# Shaping a nanobody to the helical face of a Dabb family protein

The target is a Dabb family protein from Saccharopolyspora, possibly a single domain of it.

Target sequence: MKHRVHPQDGEVLMTLQHVVAFRFGNEPTDDQLAEMRAGIESLTTIGEARTIRFGPDLTGQRTRGYSHLLLMEFDDEQSLQRYQRDPVHQRFAAWIAAHDVTLLVFDYHLDDRTIIWPKD

Starting nanobody: QVQLVESGGGLVQAGDSLRLSCAASGRFLGDVIVAWFRQAPGKEREFVAAIFWSDGDTYYADSVRGRFTISKDNAKNTVNLRMNSLKSEDTAIYYCAAHDLGYGFYGLSPDDMQYWGQGTQVTVSS

In silico complex, binder last:
């Protein structure tokens, strides 16, 4: 497995992709969405994730009711585990429970075997 | 080895207040989240409120926010749920649950909780 990214060639470092989709039990208010975004921003203070990306679904088709996606990138499984055990993450998980949010979570490695580059 | 015992349930009228208590015994490895869940007949167990033991941070389901208050009493090793402005929709068996965060899990669904009390019935008549 390659551990480095050469940006010009599209190669990437081997990383763990943590993908989370959110489905609200009830239509969220604007205040609840702001609280969720603040909670996700607080996850940056944990210091384990290389990147955090979060946003709403654009098209609304075939979503199965999931409306928002969080993508996080970690060095490895140990980094993900430290993130999940962190007290800041624990508070975010409590917020999720308080707002009847269903999660779909998918974890996979990003490496040469999982990237399908477009060809001309 | 950890035991949770709820008390304070009963029959009340809509608009009344009621206070539930959860007494914990045993030892925890790390920080603890204590939560109340409730289950109405024919429904799934649902989250009501939670408190982190270490710093007292609290979280509430939207349906109870502003009406219910979760609190802790360090001296008695108890967690309390004060329920104001009760509605018939609040009728349920109320369960105290706890998770020892020293074991490293971080989800707060009913399936994530390690310890459960036996429940106490709250009935709100109109």
């Amino acid at each position: 497995m390659k551990h480095r990214v050469h940006p010009q060639d599209g190669e990437v470092l081997m990383t763990l992709q943590h993908v989370v989709a959110f489905r609200f039990g009830n239509e969220p208010t604007d205040d609840q969405l702001a609280e969720m975004r603040a909670g996700i921003e607080s996850l940056t203070t944990i210091g384990e994730a290389r990147t955090i990306r979060f946003g709403p679904d654009l098209t609304g088709q075939r979503t199965r009711g999931y409306s928002h996606l969080l993508l996080m990138e970690f060095d490895d499984e140990q980094s993900l585990q430290r993130y999940q055990r962190d007290p800041v993450h624990q508070r975010f998980a409590a917020w999720i429970a308080a707002h009847d949010v269903t999660l779909l979570v998918f974890d996979y490695h990003l490496d040469d075997r999982t990237i399908i580059w477009p060809k001309d | 080895q950890v035991q949770l015992v709820e008390s304070g349930g009963g029959l009340v009228q809509a608009g009344d207040s009621l206070r539930l208590s959860c007494a914990a015994s045993g030892r925890f490895l790390g920080d603890v989240i204590v939560a109340w869940f409730r289950q109405a007949p024919g429904k799934e167990r649902e989250f009501v409120a939670a408190i982190f033991w270490s710093d007292g941070d609290t979280y509430y389901a939207d349906s109870v926010r502003g009406r219910f208050t979760i609190s802790k009493d360090n001296a008695k090793n108890t967690v309390n749920l004060r329920m104001n402005s009760l509605k018939s929709e609040d009728t349920a068996i109320y369960y105290c649950a706890a998770h020892d965060l020293g074991y490293g899990f971080y989800g707060l669904s009913p399936d994530d909780m390690q310890y459960w009390g036996q429940g106490t019935q709250v009935t709100v008549s109109s």

Residues are numbered sequentially along each chain, not by an antibody scheme. However plausible they look, all structures and binding effects here are computed, not measured.

The nanobody sits mainly on a helical stretch of the target. In CDR2, Asp55 and Asp57 form salt bridges with target Arg91, while Phe52 and Tyr59 pack against that arginine and its neighbours. In CDR3, Leu101 touches target Gln90, Tyr106 touches Gln84, and Leu108 rests on Ala94 and Ala97. From the framework, Phe47 meets target Ala98 and Asp62 hydrogen-bonds to Gln32.

Each mutant is compared with the incumbent, the best design so far. Swaps always name binder residues.

## CDR3 and its CDR2 neighbour, Phe52

Do Phe105Gly and Gly107Tyr, at two CDR3 positions with no steady target contact, strengthen binding?

Prediction: Yes, binding strengthens, and both swaps carry forward. Tyr107 hydrogen-bonds to target Gln84 and packs against His89 and the strand residue Leu103, while Gly105 grazes Gln90. Binder Asp62 also gains a backbone hydrogen bond with target Ala98. Tyrosine plausibly suits this partly polar, partly greasy patch, although the swaps share the credit.

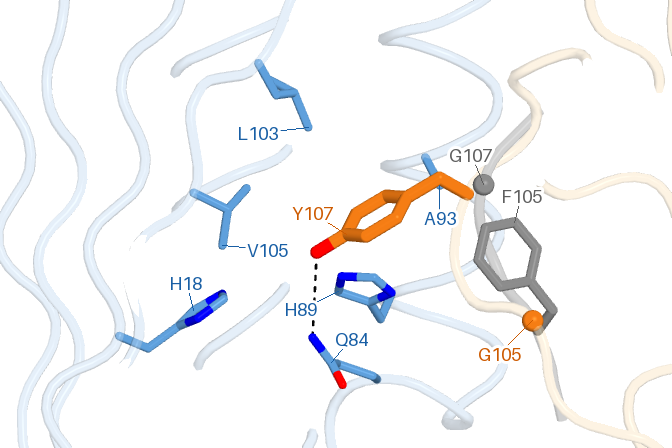
Gly107Tyr and Phe105Gly near target Gln84, His89 and Leu103, with old side chains gray, new ones orange and target residues blue. The close-ups each come from a single predicted structure, whose polar contacts are dashed; some don't hold up in repeat predictions, and the text doesn't count them.

Phe52 lies against target Gln90, Arg91 and Ala94, and Tyr107 reaches Gln84, His89 and Leu103. Might Phe52Val with Tyr107Ala make a weaker binder?

Prediction: Yes, much weaker. No reliable bound arrangement emerges. Shrinking two aromatic side chains probably removes too much packing.

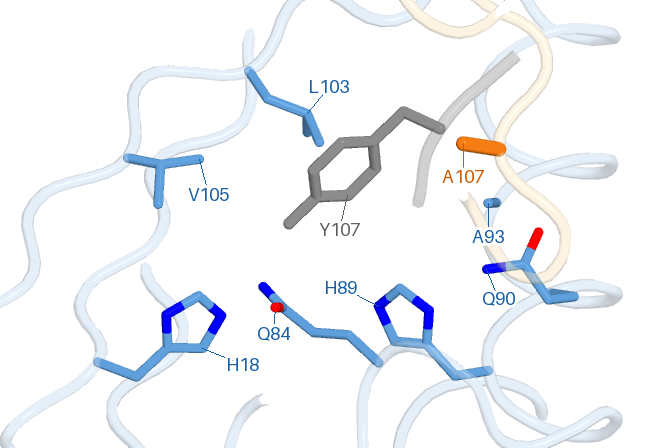
Tyr107Ala, laid onto the incumbent's pose, near target Gln84, His89 and Leu103.

If Phe52Trp and Tyr107Glu, at those same contacts, were the only differences from the incumbent, would binding stay the same?

Prediction: No, it would fall sharply, with the docking left uncertain. Tryptophan may crowd the helix, and glutamate's charge may sit poorly beside target Leu103.

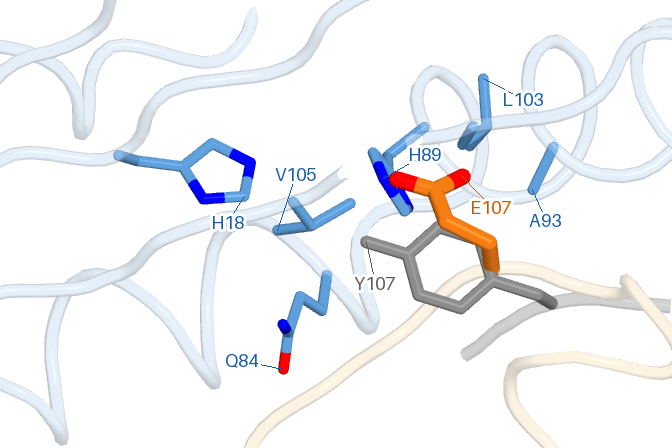
Tyr107Glu near target Gln84, His89 and Leu103.

## Around target Arg91 and Gln90

Asp55 in CDR2 forms a salt bridge with target Arg91. So, Asp55Gly: good idea or bad for binding?

Prediction: Bad idea; binding drops. Gly55 makes no lasting contact, and binder Tyr59 loses its packing on target Trp95. Even with Asp57 still present, the second negative charge appears to help hold the arginine.

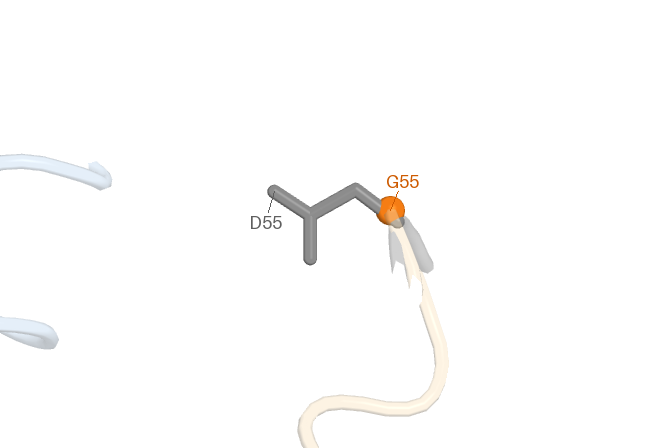
Asp55Gly, with the incumbent laid onto the mutant's pose and no target residue close enough to draw.

Asp57 makes the other salt bridge to target Arg91, and Gly105 grazes Gln90. Do Asp57Ser and Gly105Ala strengthen binding?

Prediction: No, binding gets far weaker, and the nanobody has no convincing placement. Serine cannot replace the charge, a likely cost, but alanine may contribute too.

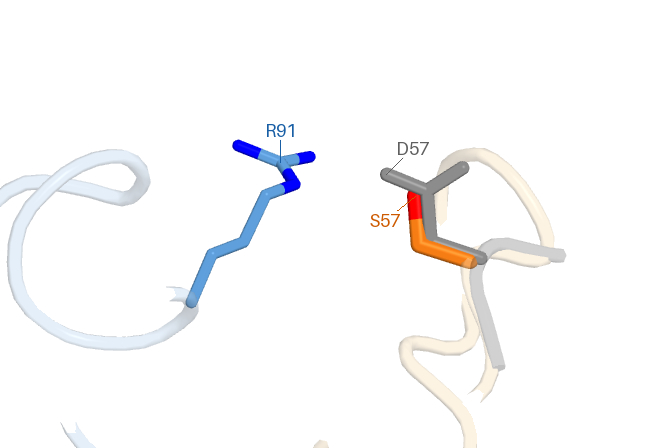
Asp57Ser beside target Arg91.

Ile33 in CDR1 brushes target Gln90, and Leu101 in CDR3 packs against it. Could Ile33Leu with Leu101Gln weaken the binder?

Prediction: Yes, greatly. The complex cannot be modelled with confidence. Changing both neighbours of Gln90 may spoil the fit around it, though neither swap is tested alone.

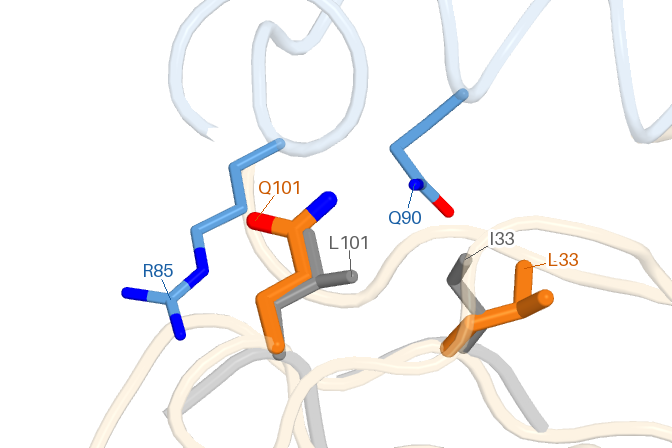
Leu101Gln and Ile33Leu near target Arg85 and Gln90.

If Phe52Leu alone replaced the ring lying on target Gln90, Arg91 and Ala94, would binding hold?

Prediction: No, it would decrease steeply, leaving no dependable pose. This single swap suggests that hydrophobicity is not enough: the flat ring probably covers the helix in a way that branched leucine cannot.

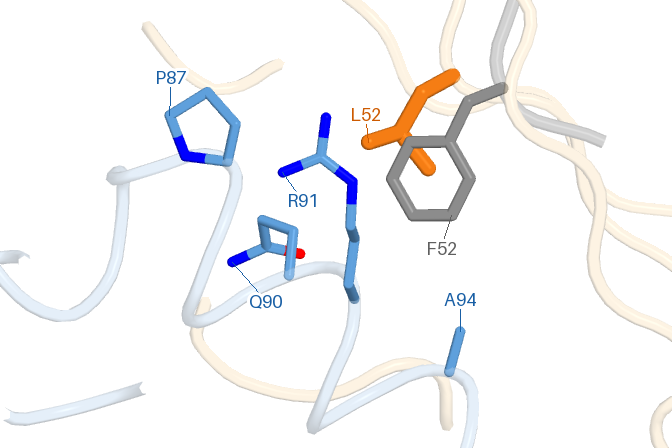
Phe52Leu among target Pro87, Gln90, Arg91 and Ala94.

Now take Phe52 on that same patch, and Tyr106 in CDR3, which packs against target Gln84 and Arg85. Phe52Glu with Tyr106His: good idea or bad?

Prediction: Bad idea; affinity falls a long way, and the binding geometry is unresolved. Glutamate could in principle pair with target Arg91, but losing the ring probably matters more. Histidine's share is unknown.

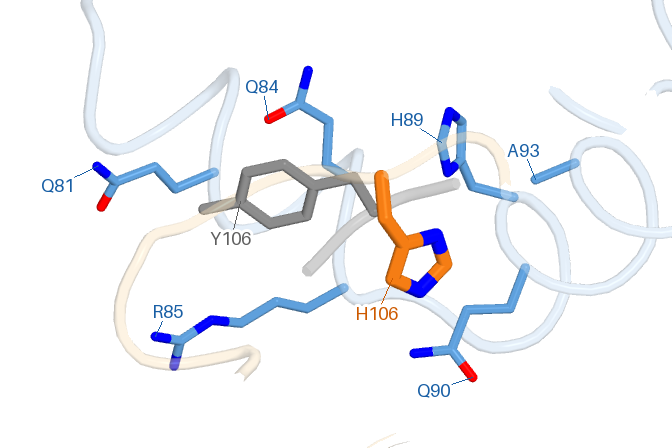
Tyr106His near target Gln84, Arg85 and His89.

## CDR3 along the helical face

Tyr107 hydrogen-bonds to target Gln84 and leans on His89 and Leu103. Does Tyr107Val strengthen binding?

Prediction: No, binding gets weaker. Val107 packs against target Ala93 instead, and binder Tyr106 loses its contact with Arg85. In this loop, valine seems too short to reach tyrosine's partners, and it has no hydroxyl to offer.

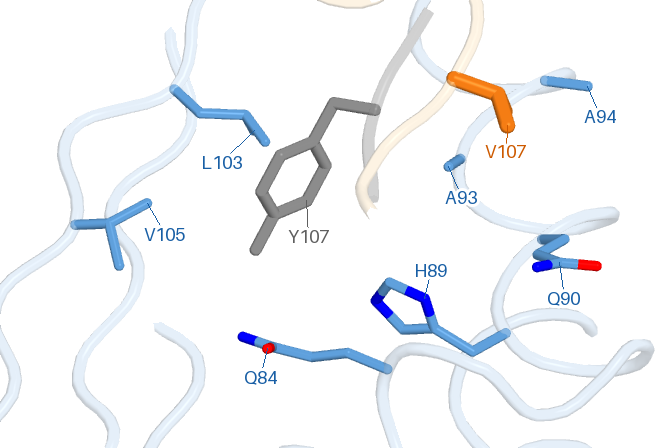
Tyr107Val near target Gln84, His89, Ala93 and Leu103.

In the incumbent, Leu108 packs against target Ala94. Would Leu108Val make a weaker binder?

Prediction: Not weaker; stronger, in fact, and the swap is kept. Val108 touches target Ala93, Ala94 and Ala97. Alanines make a shallow, nonpolar surface, and a compact side chain probably settles onto it more snugly.

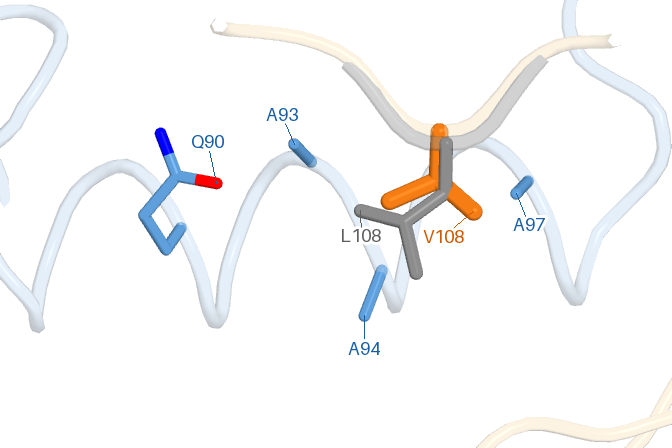
Leu108Val beside target Ala93, Ala94 and Ala97.

Ser54 in CDR2 skims target Arg91, while Leu101 rests on Gln90. With only Ser54Phe and Leu101Ile changed, would binding remain the same?

Prediction: No, it would drop heavily, with no trustworthy docking. A bulky ring might disturb the neighbouring salt bridges, or isoleucine might fit CDR3 badly; this pair cannot tell us which.

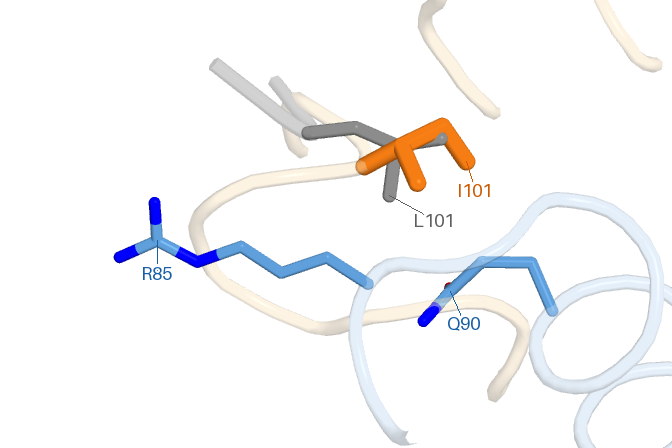
Leu101Ile, laid onto the incumbent's pose, near target Arg85 and Gln90.

Gly104 in CDR3 makes only glancing contact with target Arg85. How about Gly104Leu: good idea or bad?

Prediction: Bad idea; binding declines. Leu104 finds no steady partner. The contacts explain little, but the loop may need glycine's backbone freedom here.

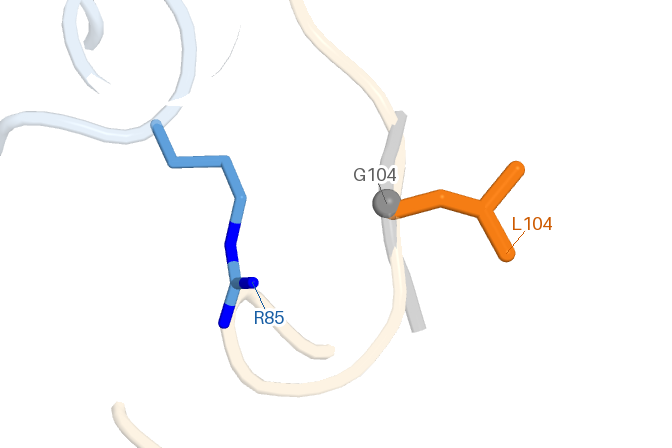
Gly104Leu near target Arg85.

Tyr107 holds target Gln84, His89 and Leu103, whereas Pro110 in CDR3 has no regular contact. Do Tyr107Gly and Pro110Ile strengthen binding?

Prediction: No, binding weakens severely, and no clear pose is found. Removing the tyrosine's contacts along with a proline's rigidity may leave this loop poorly organised.

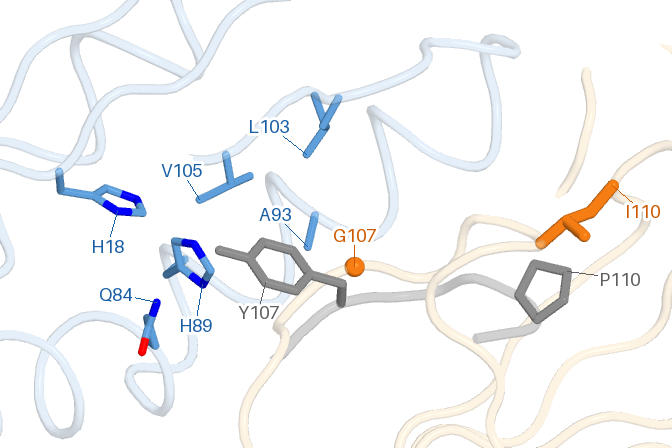
Tyr107Gly and Pro110Ile, with target Gln84, His89 and Leu103.

## The CDR2 cluster and the CDR3 backbone

Asp57 pairs with target Arg91, and Tyr107 spans Gln84, His89 and Leu103. Might Asp57Trp with Tyr107Ser give a weaker binder?

Prediction: Yes, far weaker, with the nanobody's position in doubt. Giving up a salt bridge and aromatic packing together is the likely cause.

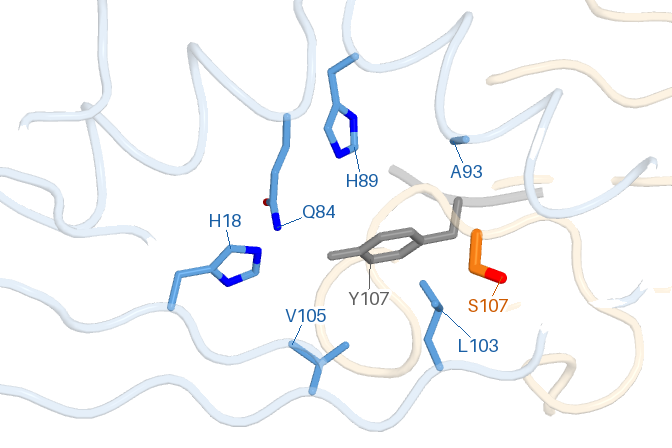
Tyr107Ser near target Gln84, His89 and Leu103.

Phe52 covers target Gln90, Arg91 and Ala94, and Tyr59 covers Arg91, Ala94 and Trp95. If Phe52Ala and Tyr59Trp were the only differences, would binding be unchanged?

Prediction: No, it would fall a great deal, and no credible complex results. A larger ring at 59 apparently cannot make up for the one missing at 52, and may itself fit badly.

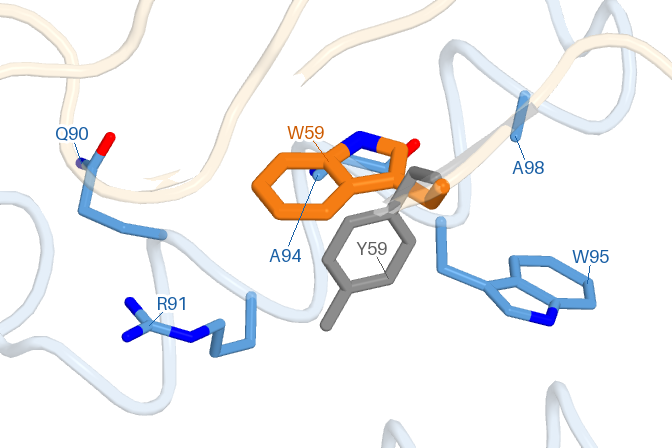
Tyr59Trp, laid onto the incumbent's pose, near target Arg91, Ala94 and Trp95.

Leu101 packs against target Gln90, and its neighbour Gly102 has no steady contact. Leu101Pro with Gly102Ala: good idea or bad?

Prediction: Good idea; affinity rises greatly, and this mutant becomes the incumbent. Pro101 packs against target Gln90 and Arg85, and its backbone hydrogen-bonds to Arg85. Ala102 grazes that arginine, and binder Asp62 gains packing on target His99. Both swaps restrict backbone motion, so together they may hold CDR3 in a shape that suits the target.

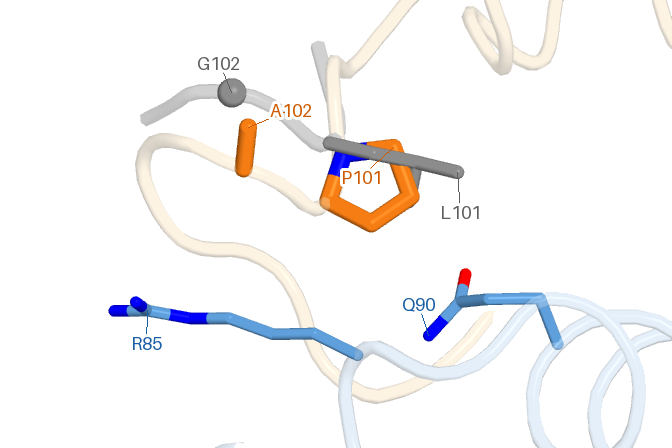
Leu101Pro and Gly102Ala near target Arg85 and Gln90.

Tyr106 now packs against target Gln84 and Arg85, with backbone hydrogen bonds to His89 and Gln90. Tyr107 retains its contacts with Gln84, His89 and Leu103. Do Tyr106Pro and Tyr107Gly strengthen binding?

Prediction: No, binding stays about the same, so the incumbent stands. Pro106 keeps the Gln84 packing and the Gln90 backbone bond, Gly107 only brushes target Gln90 and Ala93, and Pro101 loses its hydrogen bond to Arg85. The contacts do not explain why so much can go at so little cost. Perhaps a stiffer loop compensates, making Tyr107's value depend on its surroundings.

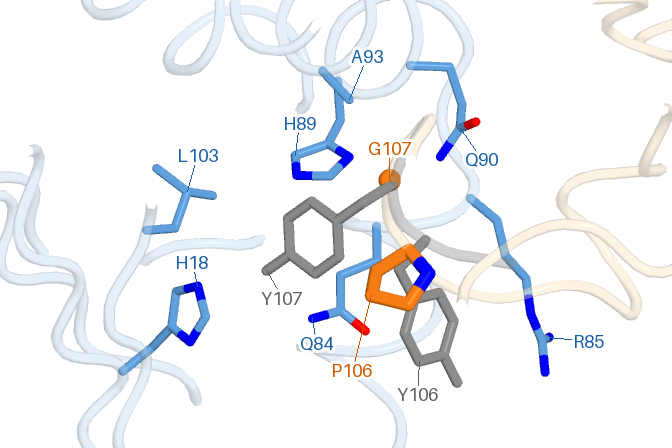
Tyr106Pro and Tyr107Gly near target Gln84, Arg85, His89 and Gln90.

## The assembled interface

The best design carries Leu101Pro, Gly102Ala, Phe105Gly, Gly107Tyr and Leu108Val, all in CDR3. It is predicted to bind far better than the starting nanobody, and its interface is modelled with confidence.

Final sequence: QVQLVESGGGLVQAGDSLRLSCAASGRFLGDVIVAWFRQAPGKEREFVAAIFWSDGDTYYADSVRGRFTISKDNAKNTVNLRMNSLKSEDTAIYYCAAHDPAYGGYYVSPDDMQYWGQGTQVTVSS

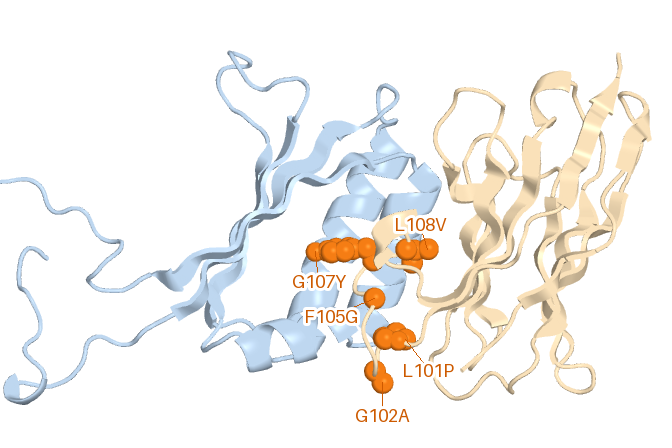
The whole final complex, with the target pale blue, the binder pale orange and side chains that differ from the start as orange spheres.

## What this target wants

Around target Arg91, the predictions favor acidic side chains at binder positions 55 and 57, flanked by the rings of Phe52 and Tyr59. Every mutant that replaces Phe52 is predicted to bind much worse, although only leucine is tested alone. The evidence for Asp57 and Tyr59 comes from their contacts and from paired swaps.

Along target Gln84 to Gln90, they favor a CDR3 whose backbone can form hydrogen bonds, with Pro101 and Ala102 together and glycines at 104 and 105. Tyr107 supplies a hydrogen bond and packing that reaches target Leu103, though the Pro106 and Gly107 pair does about as well in the proline-containing loop. Over target Ala93, Ala94 and Ala97, compact, nonpolar valine at 108 is preferred to leucine.

The predictions argue against removing the charges that face Arg91, replacing the ring at 52, putting leucine at 104, or shortening Tyr107 to valine on its own.